Biochemist: The target is a CheW-like domain-containing protein from Betaproteobacteria, possibly just one domain of it: MAKRVSLREFQESVVARLKSLPATHTATTKLGIQVGDSSWLVDLTDVSEVLPVPGMAHVPLTRRWFKGLANIRGNLFSVVDLPGFLGDEPVKVSAASRLLLIHSRHIMNSALLVNRMLGLRNVQDMEEVAPADPAVPWCGPTRRDADGREWRELRISDLVQQAPFLQVGTI

The starting design is a 70-residue minibinder: MEEIEEEIKEQIEQLKELIEELIEEEEEEAEKNGSKRKRKKLKERLAEYVNLFIFLNNYLIKKIEEEEEQ

The predicted pose of the binder on its target:
């Protein structure tokens, strides 16, 4: 019996396959994402799915960076505009925009809206050029790749524990 | 402890249903140009329930982690 593969199923298959790579390869391979004008690295095990931007229900009296709620296969997800949360210009949604579902080991039913995916990156091919700033616990070291592009590490577990992330109402 | 985790999960599901109902009610009240006071109360309650929903989704994971560390 032939089965059609949706874009979502294809993306999920790619993420699952990458998580099955040998431990040494997986430990150094990160997911590259564009957040505003900056390039960031996210641990593959921190993201359960990468989806096109779905329709969202607006929630009044919430922070500007809180995009609202999305129904994803019958589950209600809170959606945070990541560049907006970090103080930059919010995502101008386009065909390149993506929704990253945060792995449930960090928080249930939560997703990040990002500008685009930048593919898989191997940190072994990069040079650390600045240490992590303890004042910004969700931001890891800065690295530079061979082309001179700088990457910042996003620590999802620290991000979702920030009080502003959990308190989206303005009143 | 497993019963507490299931109770929290049930509360999250109940909040999801309440949130969905409030969204529909706020849309209906706005469409019929209903009472300004009633619309404001609906908006405030929706934001409160969404905050609680996010809090409980985070709290559930923290509770599971605490039990696994014991």

Which part of the target are we looking at?

Structural biologist: A surface built from strand residues such as Leu76 and Ser78, helical residues between Val160 and Leu166, and loops around Leu61, Ile107 and Val168. The starting binder, our first baseline, has no reliable placement on the target. All structures and binding effects here are computed, and none is measured.

Biochemist: Then binder Asn58, in helix 2, has no contacts to go on. Is p.Asn58Asp predicted to improve on the baseline?

Structural biologist: No, it is a step backward. The placement stays uncertain, so I can't tie the result to the added charge.

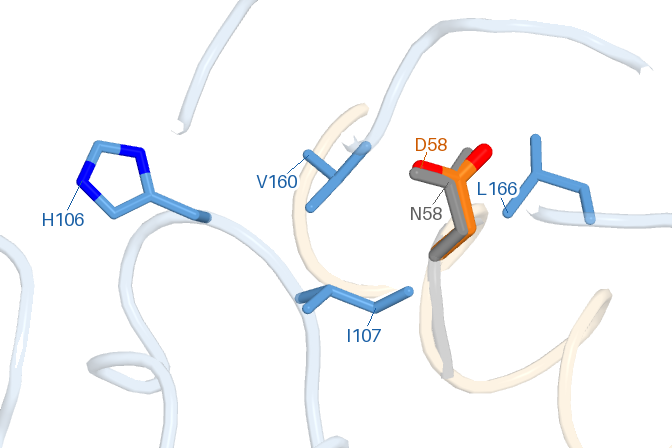
The p.Asn58Asp substitution with target His106, Ile107, Val160 and Leu166; close-ups show the old side chain in gray, the new in orange and target residues in blue. In every panel, a dashed line is a polar contact in that particular model; the text counts only contacts that most of the models share.

Biochemist: Glu44, in the same helix, has no known partner either. Does p.Glu44Gln give the target a stronger partner in the model?

Structural biologist: No, a weaker one. It removes a negative charge at similar size, but there is no trustworthy complex to explain the loss.

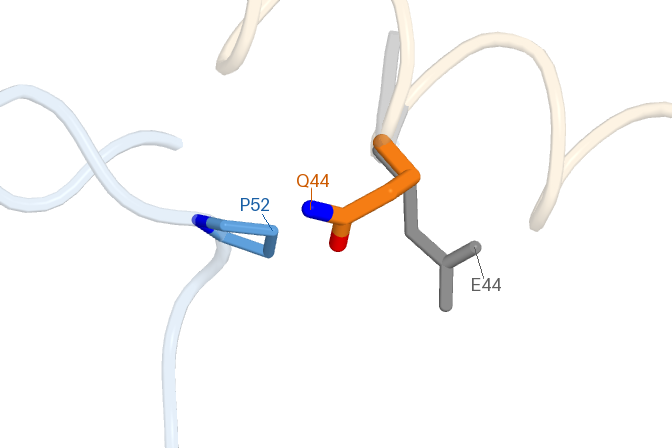
The p.Glu44Gln substitution with target Pro52, the old binder superimposed on the new pose.

Biochemist: Asn51 is another helix 2 residue without defined contacts. Would p.Asn51Leu help or hurt the predicted interaction?

Structural biologist: Hurt. Leucine trades a hydrogen-bonding amide for a hydrocarbon, and the binder remains unplaced, leaving the cause open.

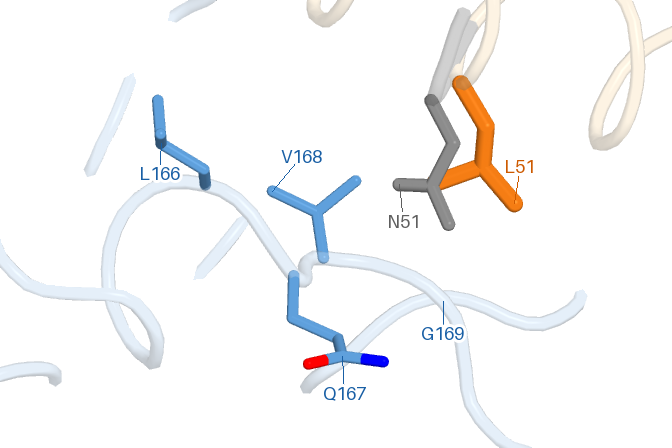
The p.Asn51Leu substitution with target Leu166, Gln167, Val168 and Gly169.

Biochemist: I'm tempted to drop p.Leu46Arg, also in helix 2 with no established contacts. Would I miss a better binder?

Structural biologist: No, drop it; predicted binding declines. Again no dependable arrangement emerges to say why. The starting design remains the baseline.

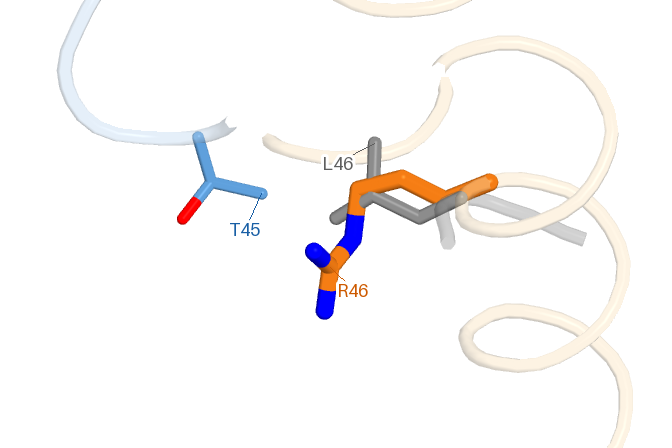
The p.Leu46Arg substitution with target Thr45, the old binder superimposed on the new pose.

Biochemist: Back to Asn51, still without an assigned partner. Does p.Asn51Asp weaken the modelled interaction?

Structural biologist: No, it tightens greatly, and this design becomes the baseline. The binder now has a well-defined position, with Asp51 lying against target Gln167 and hydrogen bonding to the backbone of Val168 and Gly169. A carboxylate can accept bonds from successive backbone NH groups, which probably anchors this loop. Asparagine is less suited to that, and leucine's side chain can't do it at all.

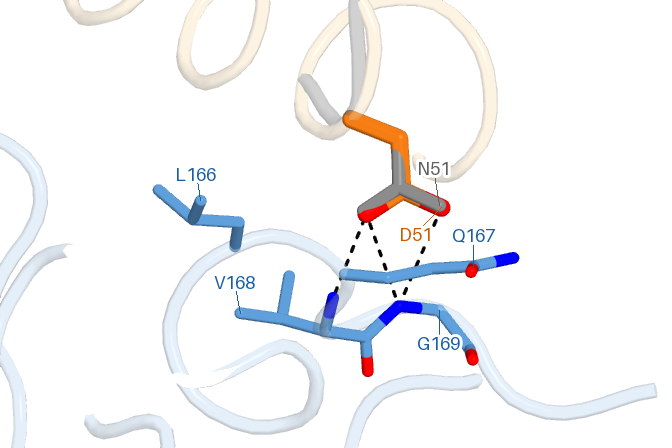
The p.Asn51Asp substitution with target Leu166, Gln167, Val168 and Gly169.

Biochemist: In that complex, Ile61 in helix 2 rests against target His106, Ile107 and Met108. Is p.Ile61His a predicted improvement?

Structural biologist: No, a large step backward. Histidine hydrogen bonds to the backbone of target Ser104, Arg105 and His106 and touches Arg105 through Ile107, but loses Met108. The polar ring may fit poorly against this loop, at a cost the new bonds don't repay.

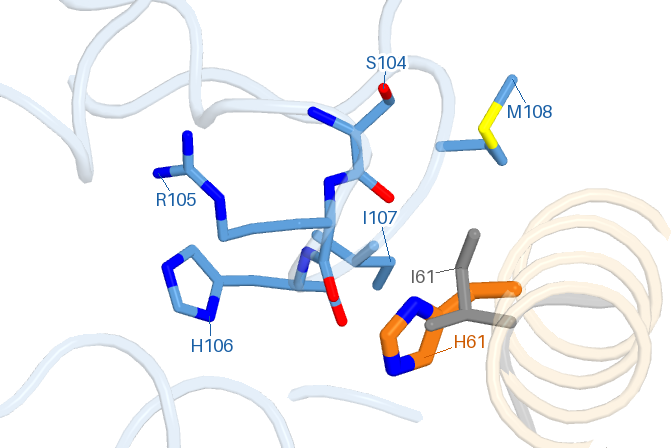
The p.Ile61His substitution with target Ser104, Arg105, His106, Ile107 and Met108.

Biochemist: Ala47, also in helix 2, touches target Leu61. Is p.Ala47Pro expected to make a stronger partner?

Structural biologist: No, a far weaker one, and the binder loses its defined position. Proline lacks the backbone NH that a helix needs, so it probably distorts the turn just before Asp51.

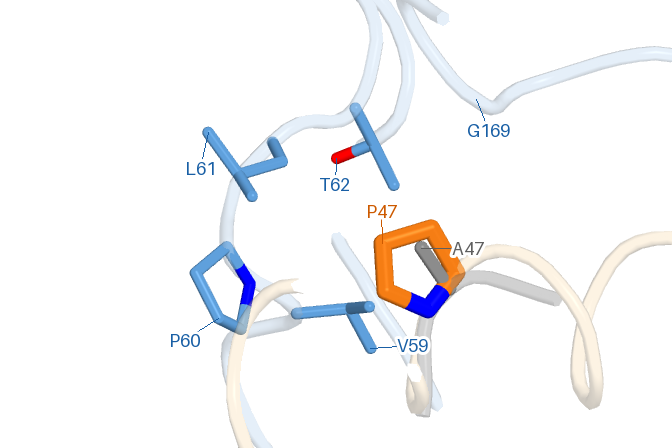
The p.Ala47Pro substitution with target Val59, Pro60, Leu61, Thr62 and Gly169.

Biochemist: Over in helix 1, Ile23 contacts target Ala57. Would p.Ile23Phe help or hurt?

Structural biologist: Hurt badly, by the prediction. The model can no longer place the binder with confidence. A broad, rigid ring may not fit where isoleucine does.

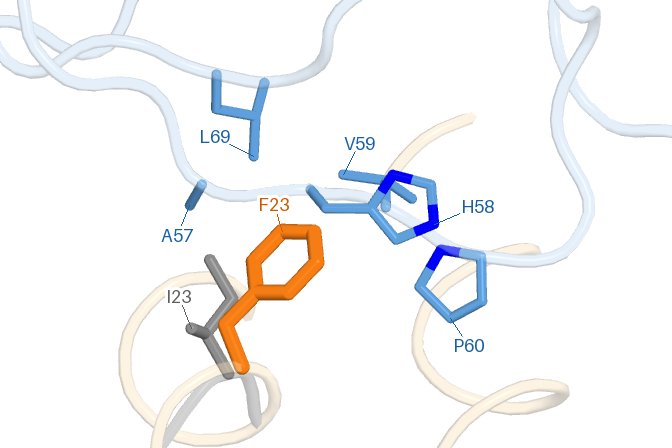
The p.Ile23Phe substitution with target Ala57, His58, Val59, Pro60 and Leu69, the variant overlaid on the earlier design's pose.

Biochemist: Lys16 in helix 1 hydrogen bonds to the backbone of target Gly74 and lies along Leu76. If I skip p.Lys16Leu, do I miss a better binder?

Structural biologist: No, skip it; computed binding falls sharply and the docking becomes uncertain. Leucine keeps hydrophobic character but has no amino group, suggesting that the bond to Gly74 matters.

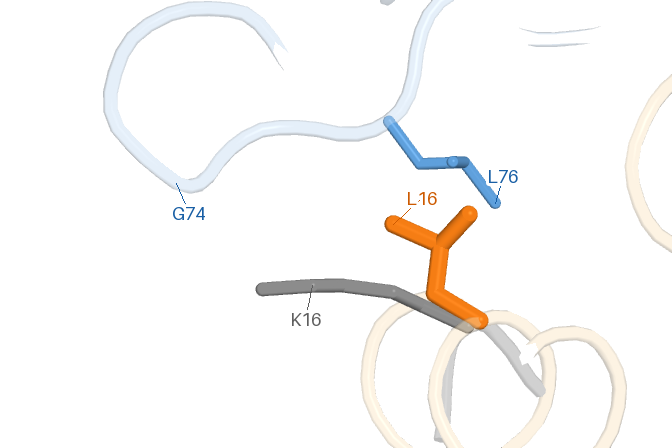
The p.Lys16Leu substitution with target Gly74 and Leu76, the variant overlaid on the earlier design's pose.

Biochemist: Ile54 in helix 2 sits against target Phe66, Ser78, Leu166 and Val168. Does p.Ile54Met weaken the interaction?

Structural biologist: No, predicted binding is essentially unaffected, so the baseline stays. Methionine exchanges target Phe66 for Phe165 and keeps the other three, while binder Val50 loses target Leu69. This mostly nonpolar patch seems to accept either hydrophobic shape.

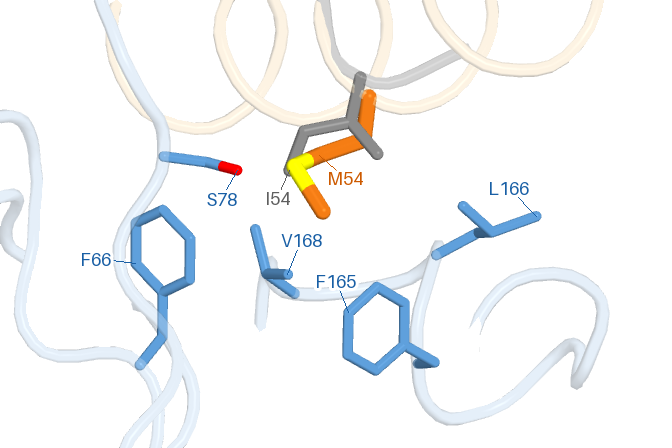
The p.Ile54Met substitution with target Phe66, Ser78, Phe165, Leu166 and Val168.

Biochemist: Take Lys16 again, with its contacts to target Gly74 and Leu76. Is p.Lys16Tyr predicted to be an improvement?

Structural biologist: No, a big step backward, with no credible placement left. Tyrosine can donate a hydrogen bond, but from a stiff, uncharged ring. Together with leucine, that suggests this spot needs lysine's flexible reach and charged tip.

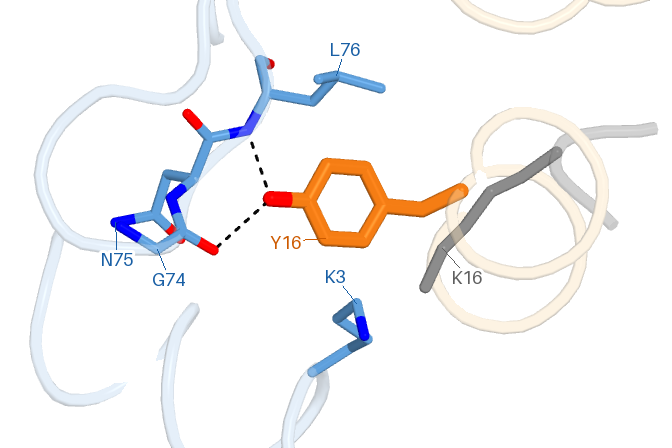
The p.Lys16Tyr substitution with target Lys3, Gly74, Asn75 and Leu76.

Biochemist: In the current baseline, Asn58 touches target Ile107 and Leu166 and hydrogen bonds to Gln161. Does p.Asn58His give a stronger partner?

Structural biologist: Yes, a stronger one in the model, and it joins p.Asn51Asp in the baseline. Histidine gives up the Gln161 bond, keeps target Ile107 and Leu166, and adds Val160. Its ring probably covers these nonpolar side chains better. Such surroundings could also disfavor aspartate, though that substitution comes from a design with no reliable placement.

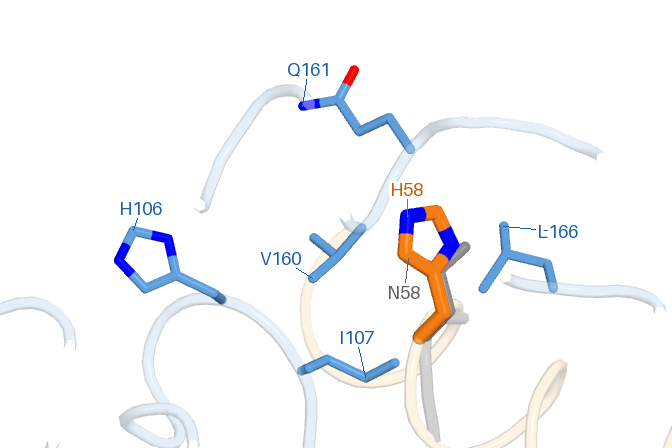
The p.Asn58His substitution with target His106, Ile107, Val160, Gln161 and Leu166.

Biochemist: Ile61 still contacts target His106, Ile107 and Met108. Would p.Ile61Ala help or hurt?

Structural biologist: Help, according to the prediction, so it is carried forward too. Alanine keeps target His106 and Ile107, and binder Leu60 now picks up Met108. A small side chain may let the helix settle against the loop, which would also fit the poor result with bulky histidine here.

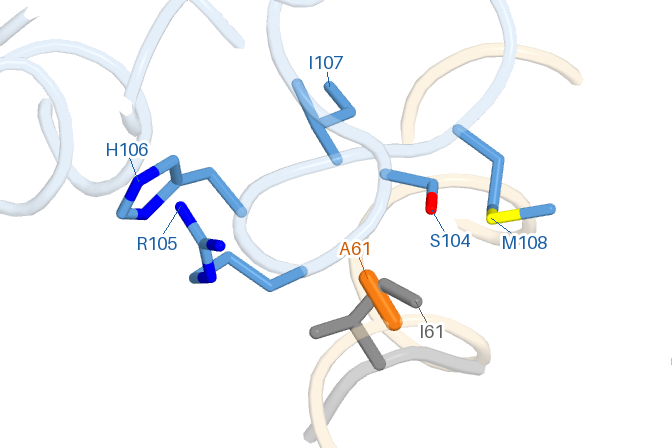
The p.Ile61Ala substitution with target Ser104, Arg105, His106, Ile107 and Met108.

Biochemist: I'm inclined to leave out p.Ile54Glu, which replaces the isoleucine against target Phe66, Ser78, Leu166 and Val168. Would I miss a better binder?

Structural biologist: No, leave it out; predicted binding drops steeply. Glutamate hydrogen bonds to target Ser78 and still touches Val168, but loses Phe66 and Leu166. One bond probably can't pay for burying a charge in a patch that suits isoleucine and methionine.

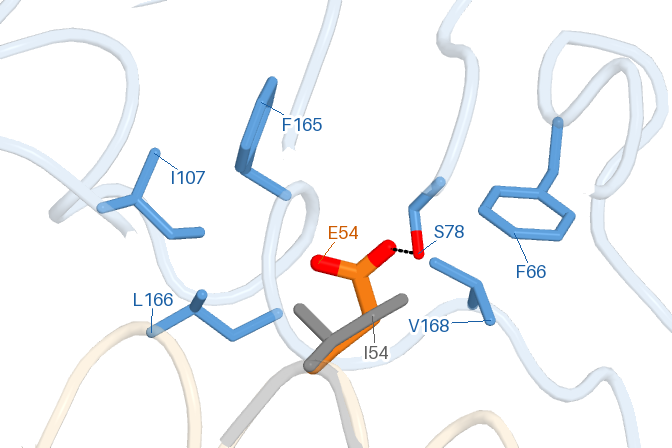
The p.Ile54Glu substitution with target Phe66, Ser78, Ile107, Phe165, Leu166 and Val168.

Biochemist: Phe53 in helix 2 leans on target Leu76 and Asn109. Does p.Phe53Trp weaken the computed interaction?

Structural biologist: No, it is about the same, and the baseline keeps phenylalanine. Tryptophan holds both contacts and adds target Phe77 and Ser78. However, binder Ile19 loses target Leu76 and binder Ala47 loses target Leu61, so gains and losses may cancel.

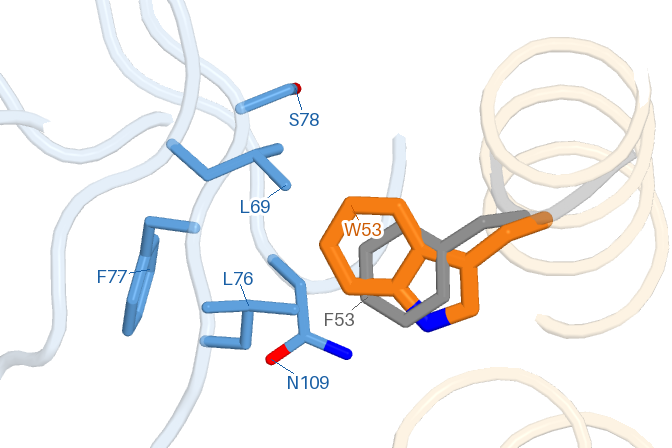
The p.Phe53Trp substitution with target Leu69, Leu76, Phe77, Ser78 and Asn109.

Biochemist: Return to Ala47, against target Leu61. Is p.Ala47Arg expected to improve on the baseline?

Structural biologist: No, it is a step backward. Arginine keeps target Leu61 and reaches Gly169, but binder Lys43, Glu44 and Leu46 lose target Leu61, Ile171 and Val59, respectively. The long side chain probably props this stretch of helix away from the target.

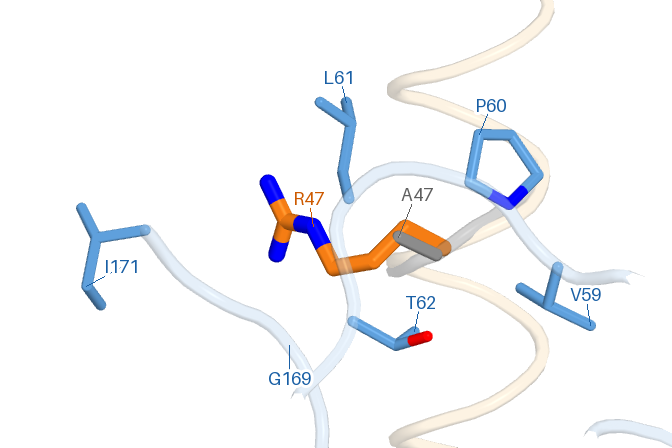
The p.Ala47Arg substitution with target Val59, Pro60, Leu61, Thr62, Gly169 and Ile171.

Biochemist: Ile23 now only grazes target Ala57 and Leu69. Does p.Ile23Met make a stronger partner in the model?

Structural biologist: No, an equivalent one, so isoleucine stays. Methionine makes fuller contact with target Ala57 for no clear gain. Its flexibility may let it fit where phenylalanine apparently cannot.

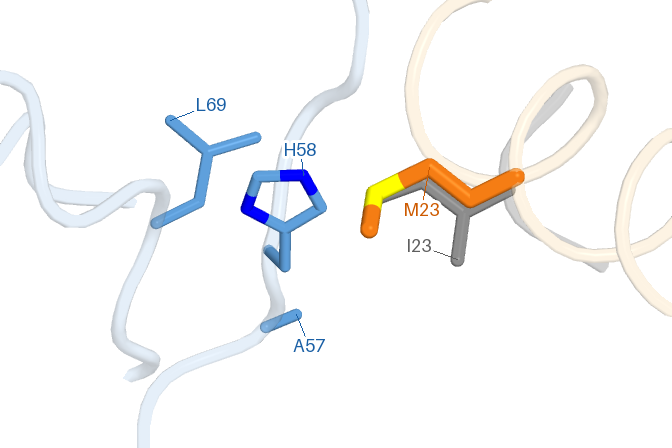
The p.Ile23Met substitution with target Ala57, His58 and Leu69.

Biochemist: Which design comes out best overall?

Structural biologist: The one carrying p.Asn51Asp + p.Asn58His + p.Ile61Ala. It has a confidently modelled interface and is predicted to bind far better than the start. Its sequence is: MEEIEEEIKEQIEQLKELIEELIEEEEEEAEKNGSKRKRKKLKERLAEYVDLFIFLNHYLAKKIEEEEEQ

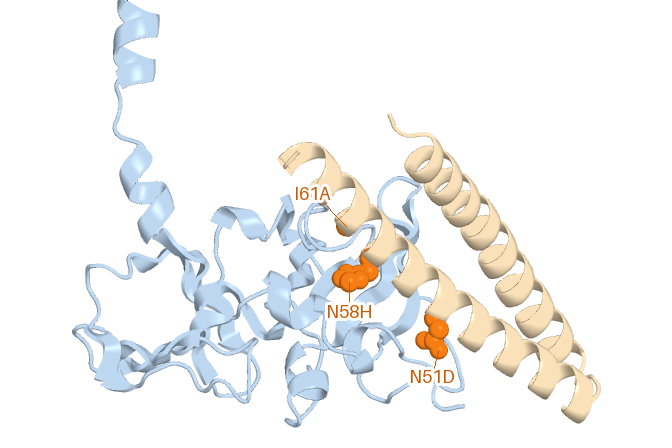
The whole final complex, with the target in pale blue, the binder in pale orange and the side chains that differ from the start as orange spheres.

Biochemist: So what does this target want from a binder?

Structural biologist: The predictions favor an intact helix 2 carrying most of the interface, with two polar anchors: binder Asp51 on the backbone of target Val168 and Gly169, and, from helix 1, Lys16 on the backbone of target Gly74. They also favor a hydrophobic side chain at binder position 54, an aromatic one at 53, and histidine at 58 against target Ile107, Val160 and Leu166. Small alanines do best at 47 and 61, and isoleucine or methionine serves at 23. Binder Val50 against target Val59 and Phe66, and binder Asn57 hydrogen bonding to target Met108 and Asn109, also contribute contacts, though neither is varied here.

The predictions argue against replacing either anchor with a hydrophobic residue, putting proline at 47 or a charge at 54, and adding bulk at 23, 47 or 61. A new hydrogen bond or contact is a poor bargain when it costs the packing around it.